Editing a minibinder against an Archangium DUF2795 protein

The target was a DUF2795 domain-containing protein from Archangium.

Target sequence: MGGPAPLAQPLHKALLGAVFPLSTEQLVLLARENEAPSVVLSLLGNLAPREFESLDAVQHALESQARETEEPTEPSLTPMPHR

Starting binder sequence: SVREKLEELLEVIEALIELMRDSKRYARRAEKIKEKVEKNAEKISEETIERLNERLVAIYKNYLEAKREEAEKNN

Structure prediction before any mutation:
């Protein structure tokens, strides 16, 4: 059966016992303490430095990285200003 | 312990293949690693598992860099 997201189970195991909010750095430290595989540690470590409010937010960020590149600091202007 | 690590590796490989589905190049690289793991599952050492983890990290990082560069060109 297809799960809802490909990283759900590996992340759940890696971040067992997480108490949110957690920063990117704290996620890596927790996953290391949980003896997560090196590839999982690297996935978490590649996230931009920010705070995450839930496991779902972490998972979504990882999946969003695969679809979208990180936005530049320049805001994405409205493509067309209305009159 | 080795078997547990191997099972975890395979779970992550399958997840990465799904994440990189939009790029045949990188998804195929991960698929080849999966095939090697499956063929050699009974003989694979812990040291080899760690090396395969490192290769998967490199593949995924290269994939992300390629995606970032494509997005920049579209701007």
């Amino acid at each position: 059966m297809g799960g809802p997201a490909p990283l759900a189970q590996p992340l759940h195991k890696a971040l067992l016992g997480a108490v949110f909010p957690l920063s990117t750095e704290q996620l890596v430290l927790l996953a290391r303490e949980n003896e997560a595989p090196s590839v999982v540690l690297s996935l978490l470590g590649n996230l931009a430095p920010r705070e995450f409010e839930s496991l779902d937010a972490v998972q979504h960020a990882l999946e969003s990285q695969a679809r979208e590149t990180e936005e530049p600091t320049e805001p994405s202007l409205t493509p067309m200003p209305h009159r | 312990s080795v078997r547990e690590k191997l099972e975890e590796l395979l779970e992550v490989i399958e997840a990465l293949i799904e994440l990189m589905r939009d790029s045949k190049r990188y998804a195929r690289r991960a698929e080849k690693i999966k095939e090697k793991v499956e063929k050699n599952a009974e003989k694979i050492s812990e040291e080899t598992i760690e090396r395969l983890n490192e290769r998967l990290v490199a593949i995924y990082k290269n994939y992300l860099e390629a995606k970032r560069e494509e997005a920049e060109k579209n701007n």

All structures and binding changes described here were predicted by computation, and none was measured.

Step 1 made two edits in the binder's first helix, A15L and L19M. Ala15 had rested against the target's Pro6, and Leu19 against its Pro6, Leu7 and Glu63. The takeaway was that predicted binding held steady. Leu15 reached the target's Leu7, Pro10 and Leu43, and Met19 its Leu43, Leu62 and Ala66, but hydrogen bonds to its Ser38 and Val39 disappeared. Gains and losses may have cancelled, and the starting design remained the running best.

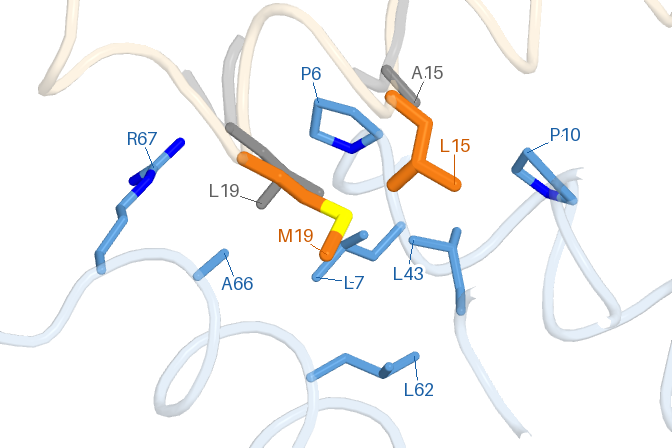
A15L and L19M near the target's Pro6, Leu7, Leu43 and Leu62, with old side chains gray, new ones orange and target residues blue. The close-ups each come from a single predicted structure, whose polar contacts are dashed; a bond that most other predictions lack is treated as absent in the text.

Step 2 tried L19I, reshaping the leucine that touched the target's Pro6, Leu7 and Glu63. With this edit applied, binding was predicted to be maintained. Ile19 kept Pro6 and Leu7 but lost Glu63. Moving the branch in an equally hydrophobic side chain apparently offered little, and leucine stayed.

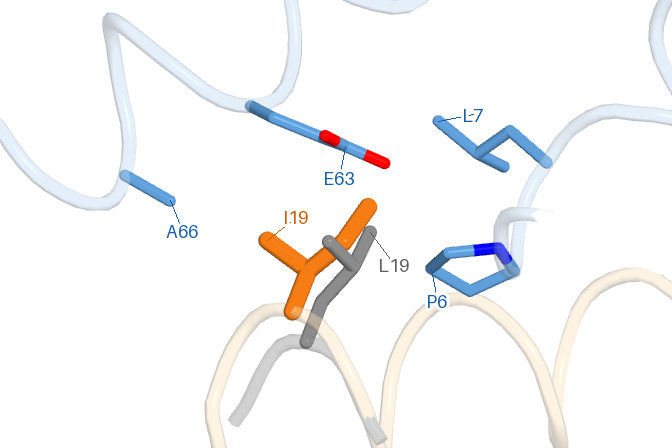
L19I beside the target's Pro6, Leu7, Glu63 and Ala66.

Step 3 combined L16R and N75G. The binder's Leu16 had grazed the target's Val39 and Leu43, while its terminal Asn75 had no lasting contact. In predicted binding, the pair made the binder inferior to the running best. The variant could not be placed reliably on the target. A charge beside hydrophobic residues was a plausible cause, although the edits were not tested separately.

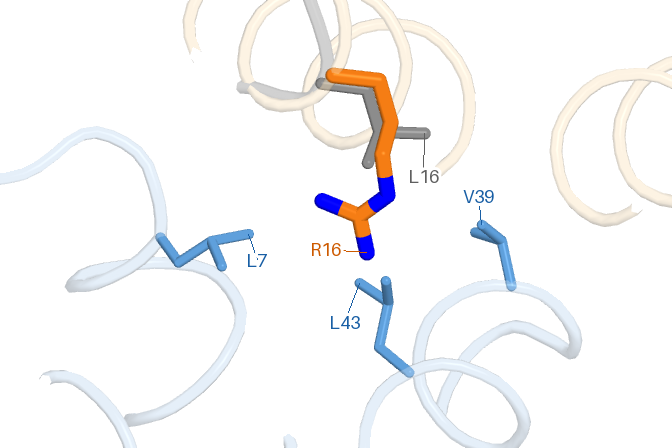
L16R overlaid on the earlier design's pose, near the target's Leu7, Val39 and Leu43.

Step 4 introduced A15Y, replacing the small alanine next to the target's Pro6. Grafting it onto the running best improved the modelled grip, and the edit was kept. The binder shifted, with Tyr15 lying against the target's Leu7, Ala8, Leu11 and Leu43, and the third helix gaining contacts with target residues Val39, Gln65 and Ala66. The ring probably covered hydrophobic surface beyond alanine's reach.

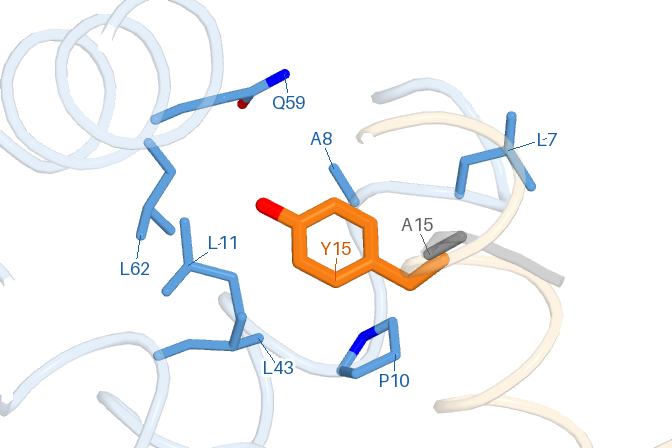
A15Y among the target's Leu7, Ala8, Leu11 and Leu43.

Step 5 tested L19W. In the shifted arrangement, the binder's Leu19 touched the target's Leu43, Leu62 and Glu63. Here the prediction was that binding deteriorated sharply. No dependable bound arrangement emerged, so contacts could not explain the loss, but tryptophan may have been too bulky for the space leucine occupied.

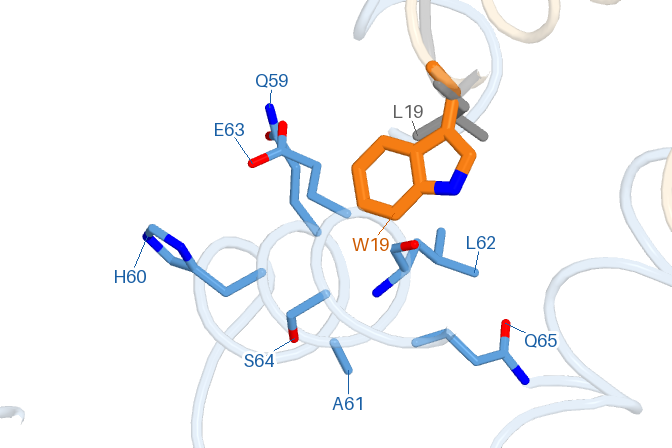
L19W overlaid on the earlier design's pose, beside target residues Gln59 through Gln65.

Step 6 paired Y60M and Y63N in the third helix. Tyr60 had touched the target's Leu43 and hydrogen-bonded to its Gln65, while Tyr63 had met its Ala66. With both applied, expected binding was preserved, and neither was adopted. Met60 lay against the target's Ser42 and Leu43, and Asn63 only brushed its Ala66. Neither ring seemed essential, perhaps because methionine still covered Leu43.

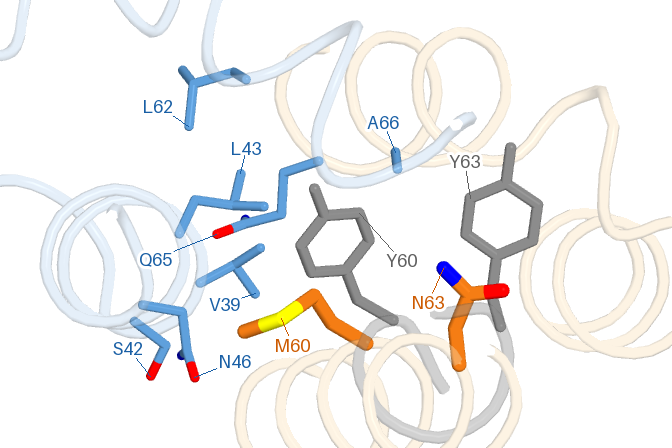
Y60M and Y63N near the target's Ser42, Leu43, Gln65 and Ala66.

Step 7 brought V12Y and K61L together. Val12 had nestled against the target's Pro10, Val39 and Val40, and Lys61 had skimmed its Ser42 and Asn46. For binding the target, the variant was computed to be far inferior to the running best. Its placement was uncertain. Tyrosine might have overfilled the space around binder position 12, but a contribution from K61L could not be excluded.

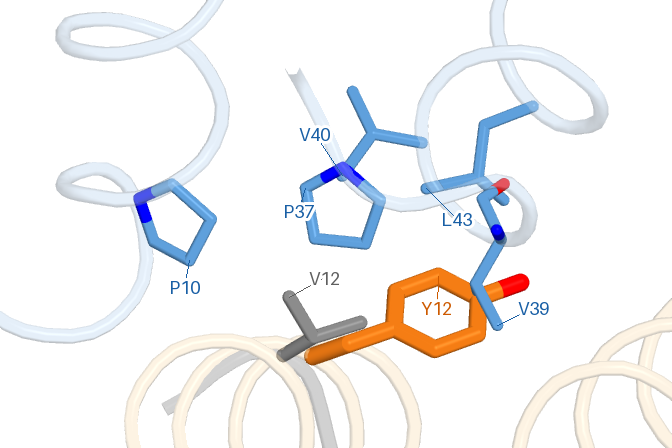
V12Y overlaid on the earlier design's pose, among the target's Pro10, Pro37, Val39 and Val40.

Step 8 made V12L alone, at the same valine facing the target's Pro10, Val39 and Val40. Adding it to the running best tightened the predicted grip, so it was carried forward. Leu12 kept those partners, and the binder's Glu8 and Glu11 settled against Pro10, although a hydrogen bond to the target's Gln65 was lost. One extra carbon probably filled this hydrophobic patch more snugly.

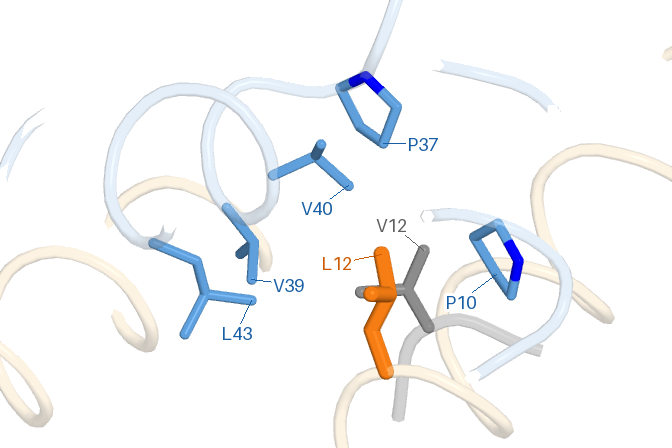
V12L facing the target's Pro10, Val39 and Val40.

Step 9 combined E11I and R68Y. The binder's Glu11 had leaned on the target's Pro10, while Arg68, in the third helix, had no regular partner. The upshot was that computed binding stayed level, and the running best stood. Ile11 still met Pro10 and Tyr68 remained unengaged. As the binder shifted, its Tyr15 traded the target's Ala8 and Leu11 for a hydrogen bond to the Leu62 backbone, possibly an even exchange.

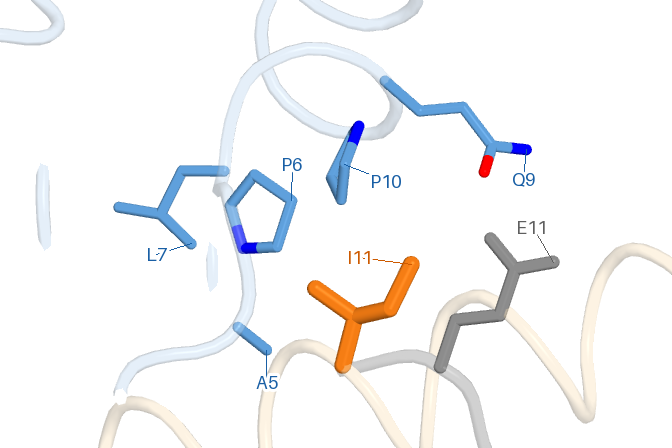
E11I near the target's Pro6, Leu7, Gln9 and Pro10.

Step 10 tried N53M, replacing a third-helix asparagine that touched the target's Val39. With this edit in place, predicted binding was greatly reduced. There was no trustworthy complex from which to read new contacts. One possibility was that the longer methionine could not fit where the binder passed close to Val39.

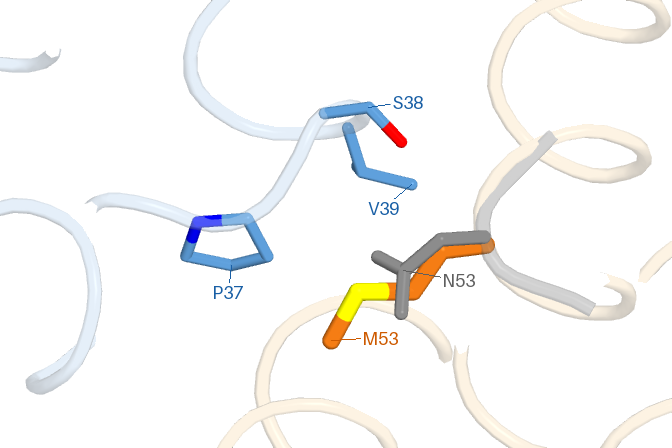
N53M overlaid on the earlier design's pose, beside the target's Pro37, Ser38 and Val39.

Step 11 joined K61E with N75Q. Lys61 had made only glancing contact with the target's Ser42 and Asn46, and the binder's Asn75 had no settled partner. In modelled binding, the pair made the binder superior to the running best, and both were kept. Glu61 hydrogen-bonded to Ser42 and Asn46, while Gln75 stayed free. A carboxylate readily accepts hydrogen bonds from hydroxyl and amide groups, which offered a likely explanation, though neither edit was isolated.

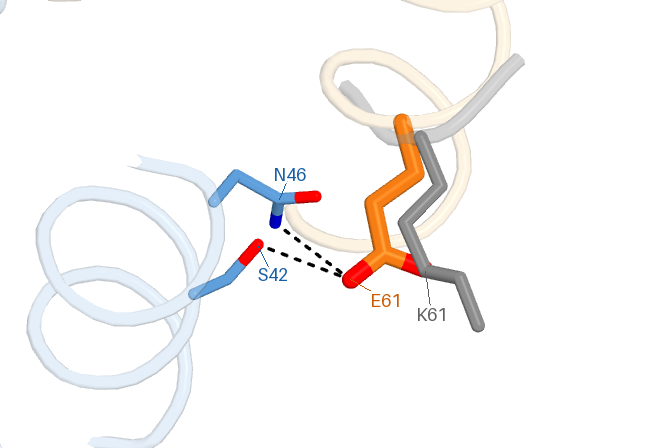
K61E opposite the target's Ser42 and Asn46.

Step 12 tested E11Y at the glutamate resting on the target's Pro10. Grafting it onto the running best loosened the predicted grip. Tyr11 touched the target's Leu7 and Pro10 and hydrogen-bonded to its Pro6 backbone, but the binder's Tyr15 lost hold of target residues Ala8 and Leu11. That may have been the cost, although step 9 lost the same contacts without a net penalty, so the explanation was incomplete.

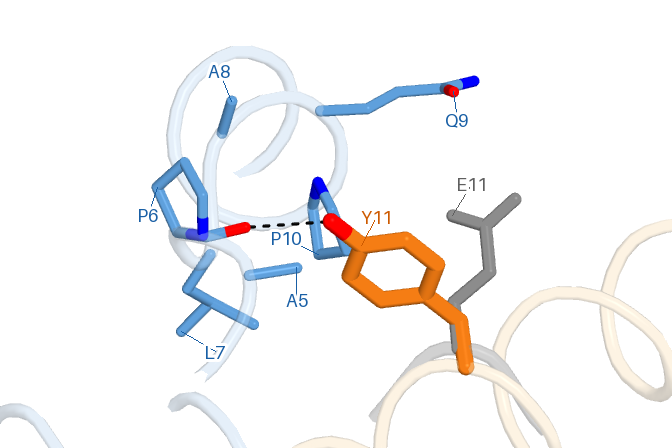
E11Y beside the target's Pro6, Leu7 and Pro10.

Step 13 made Y15W, exchanging the tyrosine that lay against the target's Leu7, Ala8, Leu11 and Leu43. The takeaway was a steep fall in predicted binding. Trp15 still reached the target's Ala8, Leu11 and Leu43, along with Leu62. However, the binder's Glu18 lost its salt bridge to target Arg67, and its Glu61 lost the hydrogen bond to target Asn46. The larger ring may have nudged these polar partners out of alignment.

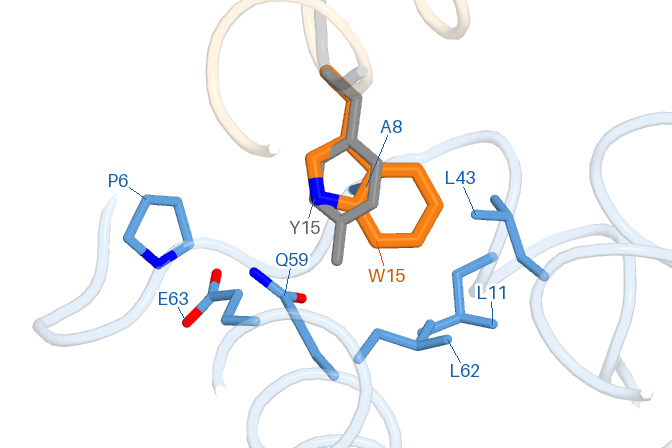
Y15W among the target's Ala8, Leu11, Leu43 and Leu62.

Step 14 paired K43R and N53S. The binder's Lys43 sat in a loop without persistent target contact, and its Asn53 touched the target's Val39. With these applied, binding was expected to be maintained, and the running best did not change. Arg43 found no stable partner, while Ser53 just brushed the target's Ser38 and Val39. Binder position 53 seemed to tolerate shrinking more readily than lengthening.

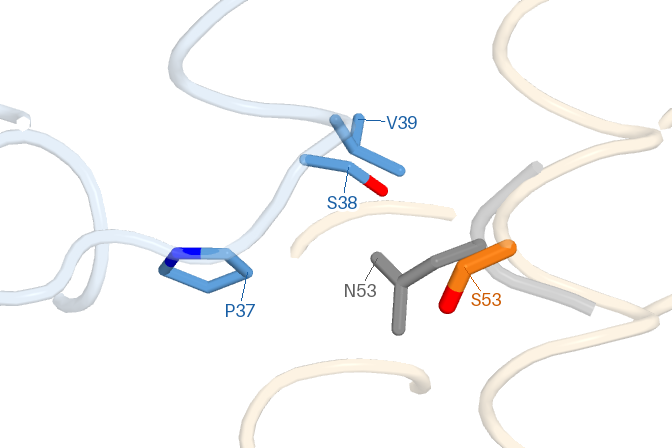
N53S next to the target's Pro37, Ser38 and Val39.

Step 15 tried N53S again, now with E18H. Glu18 had touched the target's Ala5 and formed a salt bridge with its Arg67, while Asn53 had met its Val39. In terms of predicted binding, the variant surpassed the running best, and both edits were retained. His18 lay against the target's Glu63 and hydrogen-bonded to it, and the binder's Arg21 gained a salt bridge to the same residue. Ser53 again made only light contact. Since N53S had been neutral alongside K43R, the gain probably came from E18H, which replaced a negative charge near Glu63 with a hydrogen-bond donor.

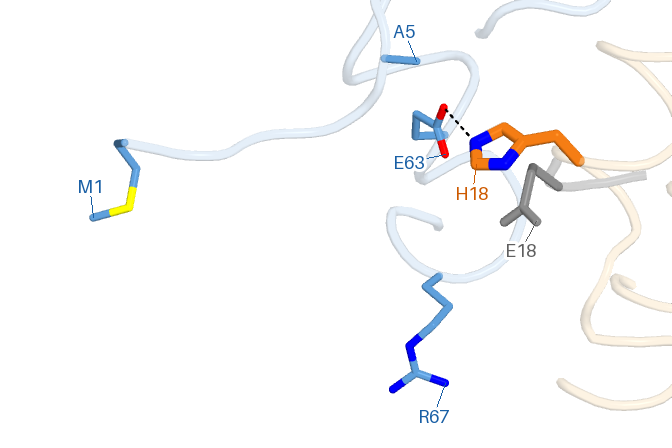
E18H near the target's Ala5, Glu63 and Arg67.

Step 16 shortened two acidic side chains through E8D and E11D. Both glutamates had touched the target's Pro10, and Glu8 had also formed a salt bridge with its Lys13. Putting these edits on the running best left the computed grip unchanged, and they were set aside. The aspartates preserved those interactions, suggesting that length mattered little here.

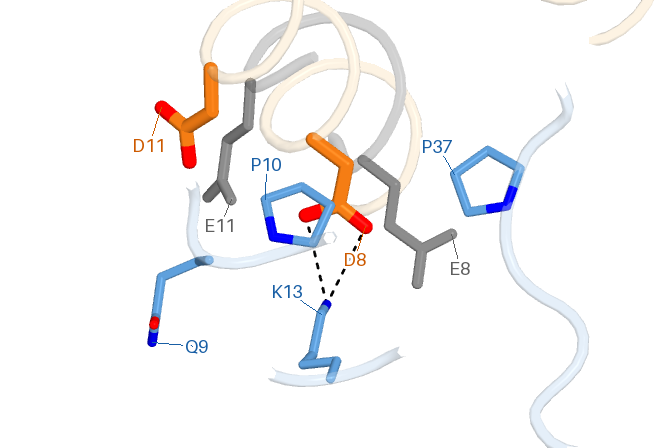
E8D and E11D beside the target's Pro10 and Lys13.

Step 17 combined Y15D and Y60W. Tyr15 had covered the target's Ala8, Leu11, Leu43 and Leu62, and the binder's Tyr60 had also touched Leu43. The prediction this time was that binding deteriorated badly. The binder shifted, leaving Asp15 against the target's Pro6 and Leu7, with a hydrogen bond to the latter's backbone, and Trp60 against its Leu43 and Ala66. Swapping a ring for a small charged group likely left the hydrophobic patch poorly covered, though tryptophan's bulk could also have contributed.

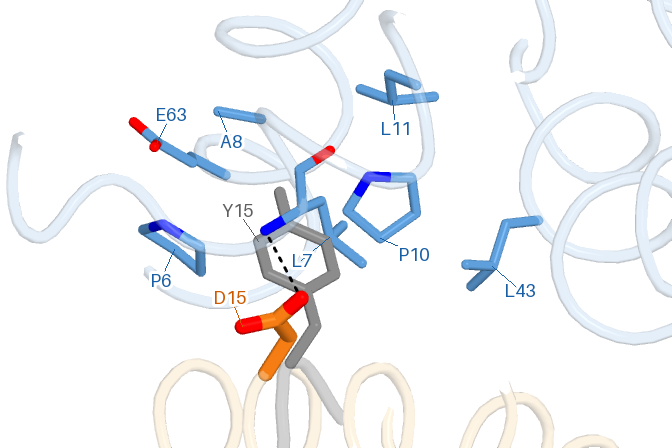
Y15D near the target's Pro6, Leu7, Leu11 and Leu43.

Step 18 introduced L64F, at a third-helix leucine lying against the target's Asn46 and Gln65. With it applied, modelled binding was severely reduced. Phe64 retained Gln65 but lost Asn46. The rigid, flat ring may have fitted less well than branched leucine, although so small a contact change hardly explained the size of the drop.

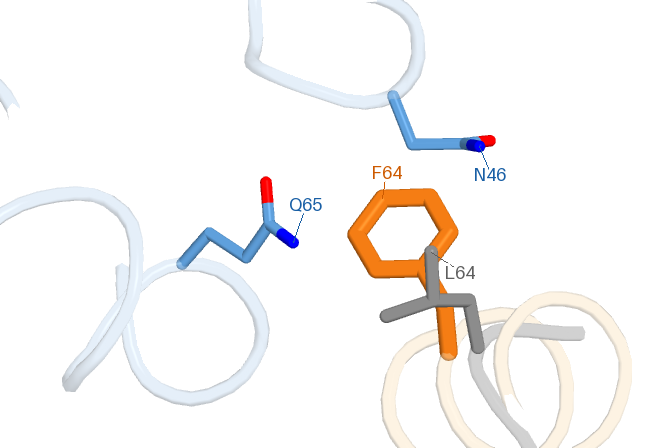
L64F beside the target's Asn46 and Gln65.

Step 19 tested E8D alone, at the glutamate that touched the target's Pro10 and paired with its Lys13. In predicted binding, the edit left the binder on par with the running best, and it was not adopted. Asp8 kept both interactions, probably because either acidic side chain could reach the lysine.

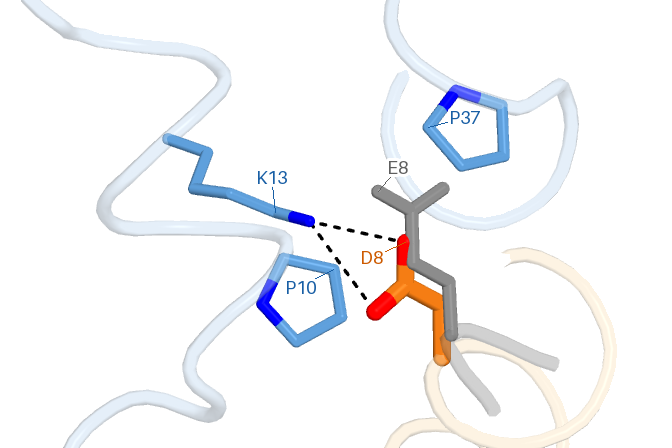
E8D near the target's Pro10, Lys13 and Pro37.

The overall best was the design from step 15, carrying V12L, A15Y, E18H, N53S, K61E and N75Q. It was predicted to bind far better than the starting design, and its interface was modelled with confidence.

Final binder sequence: SVREKLEELLELIEYLIHLMRDSKRYARRAEKIKEKVEKNAEKISEETIERLSERLVAIYENYLEAKREEAEKNQ

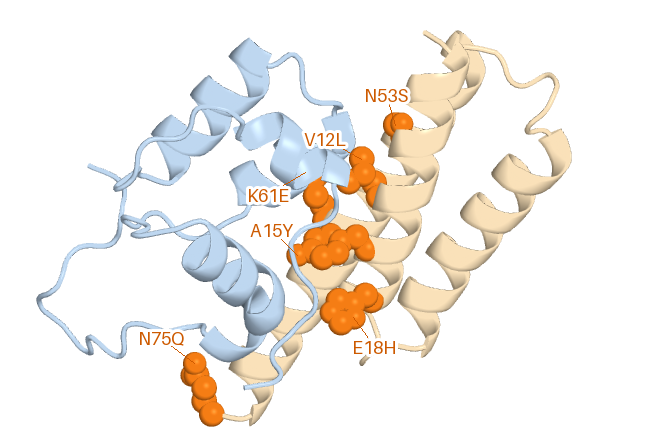
The whole final complex, with the target pale blue, the binder pale orange and side chains that differ from the start as orange spheres.

The predictions favored a hydrophobic center with closely fitted side chains. On the binder's first helix, that meant leucine at 12 against the target's Pro10, Pro37, Val39 and Val40, and tyrosine at 15 against its Ala8, Leu11, Leu43 and Leu62. The binder's Leu16, Leu56, Val57 and Tyr60 completed the cover over target Val39 and Leu43, with leucines at binder positions 19 and 64 alongside.

Around that center, the predictions favored complementary polar groups: an acid at binder position 8 for the target's Lys13, histidine at 18 and arginine at 21 for its Glu63, and glutamate at 61 for its Ser42 and Asn46. Serine or asparagine both served at binder position 53.

The predictions mostly disfavored excess bulk on the binder, namely tryptophan at 15 or 19, phenylalanine at 64, methionine at 53 and tyrosine at 11. Tyrosine at 12, aspartate at 15 and arginine at 16 also looked worth avoiding, though each was tried only alongside another edit.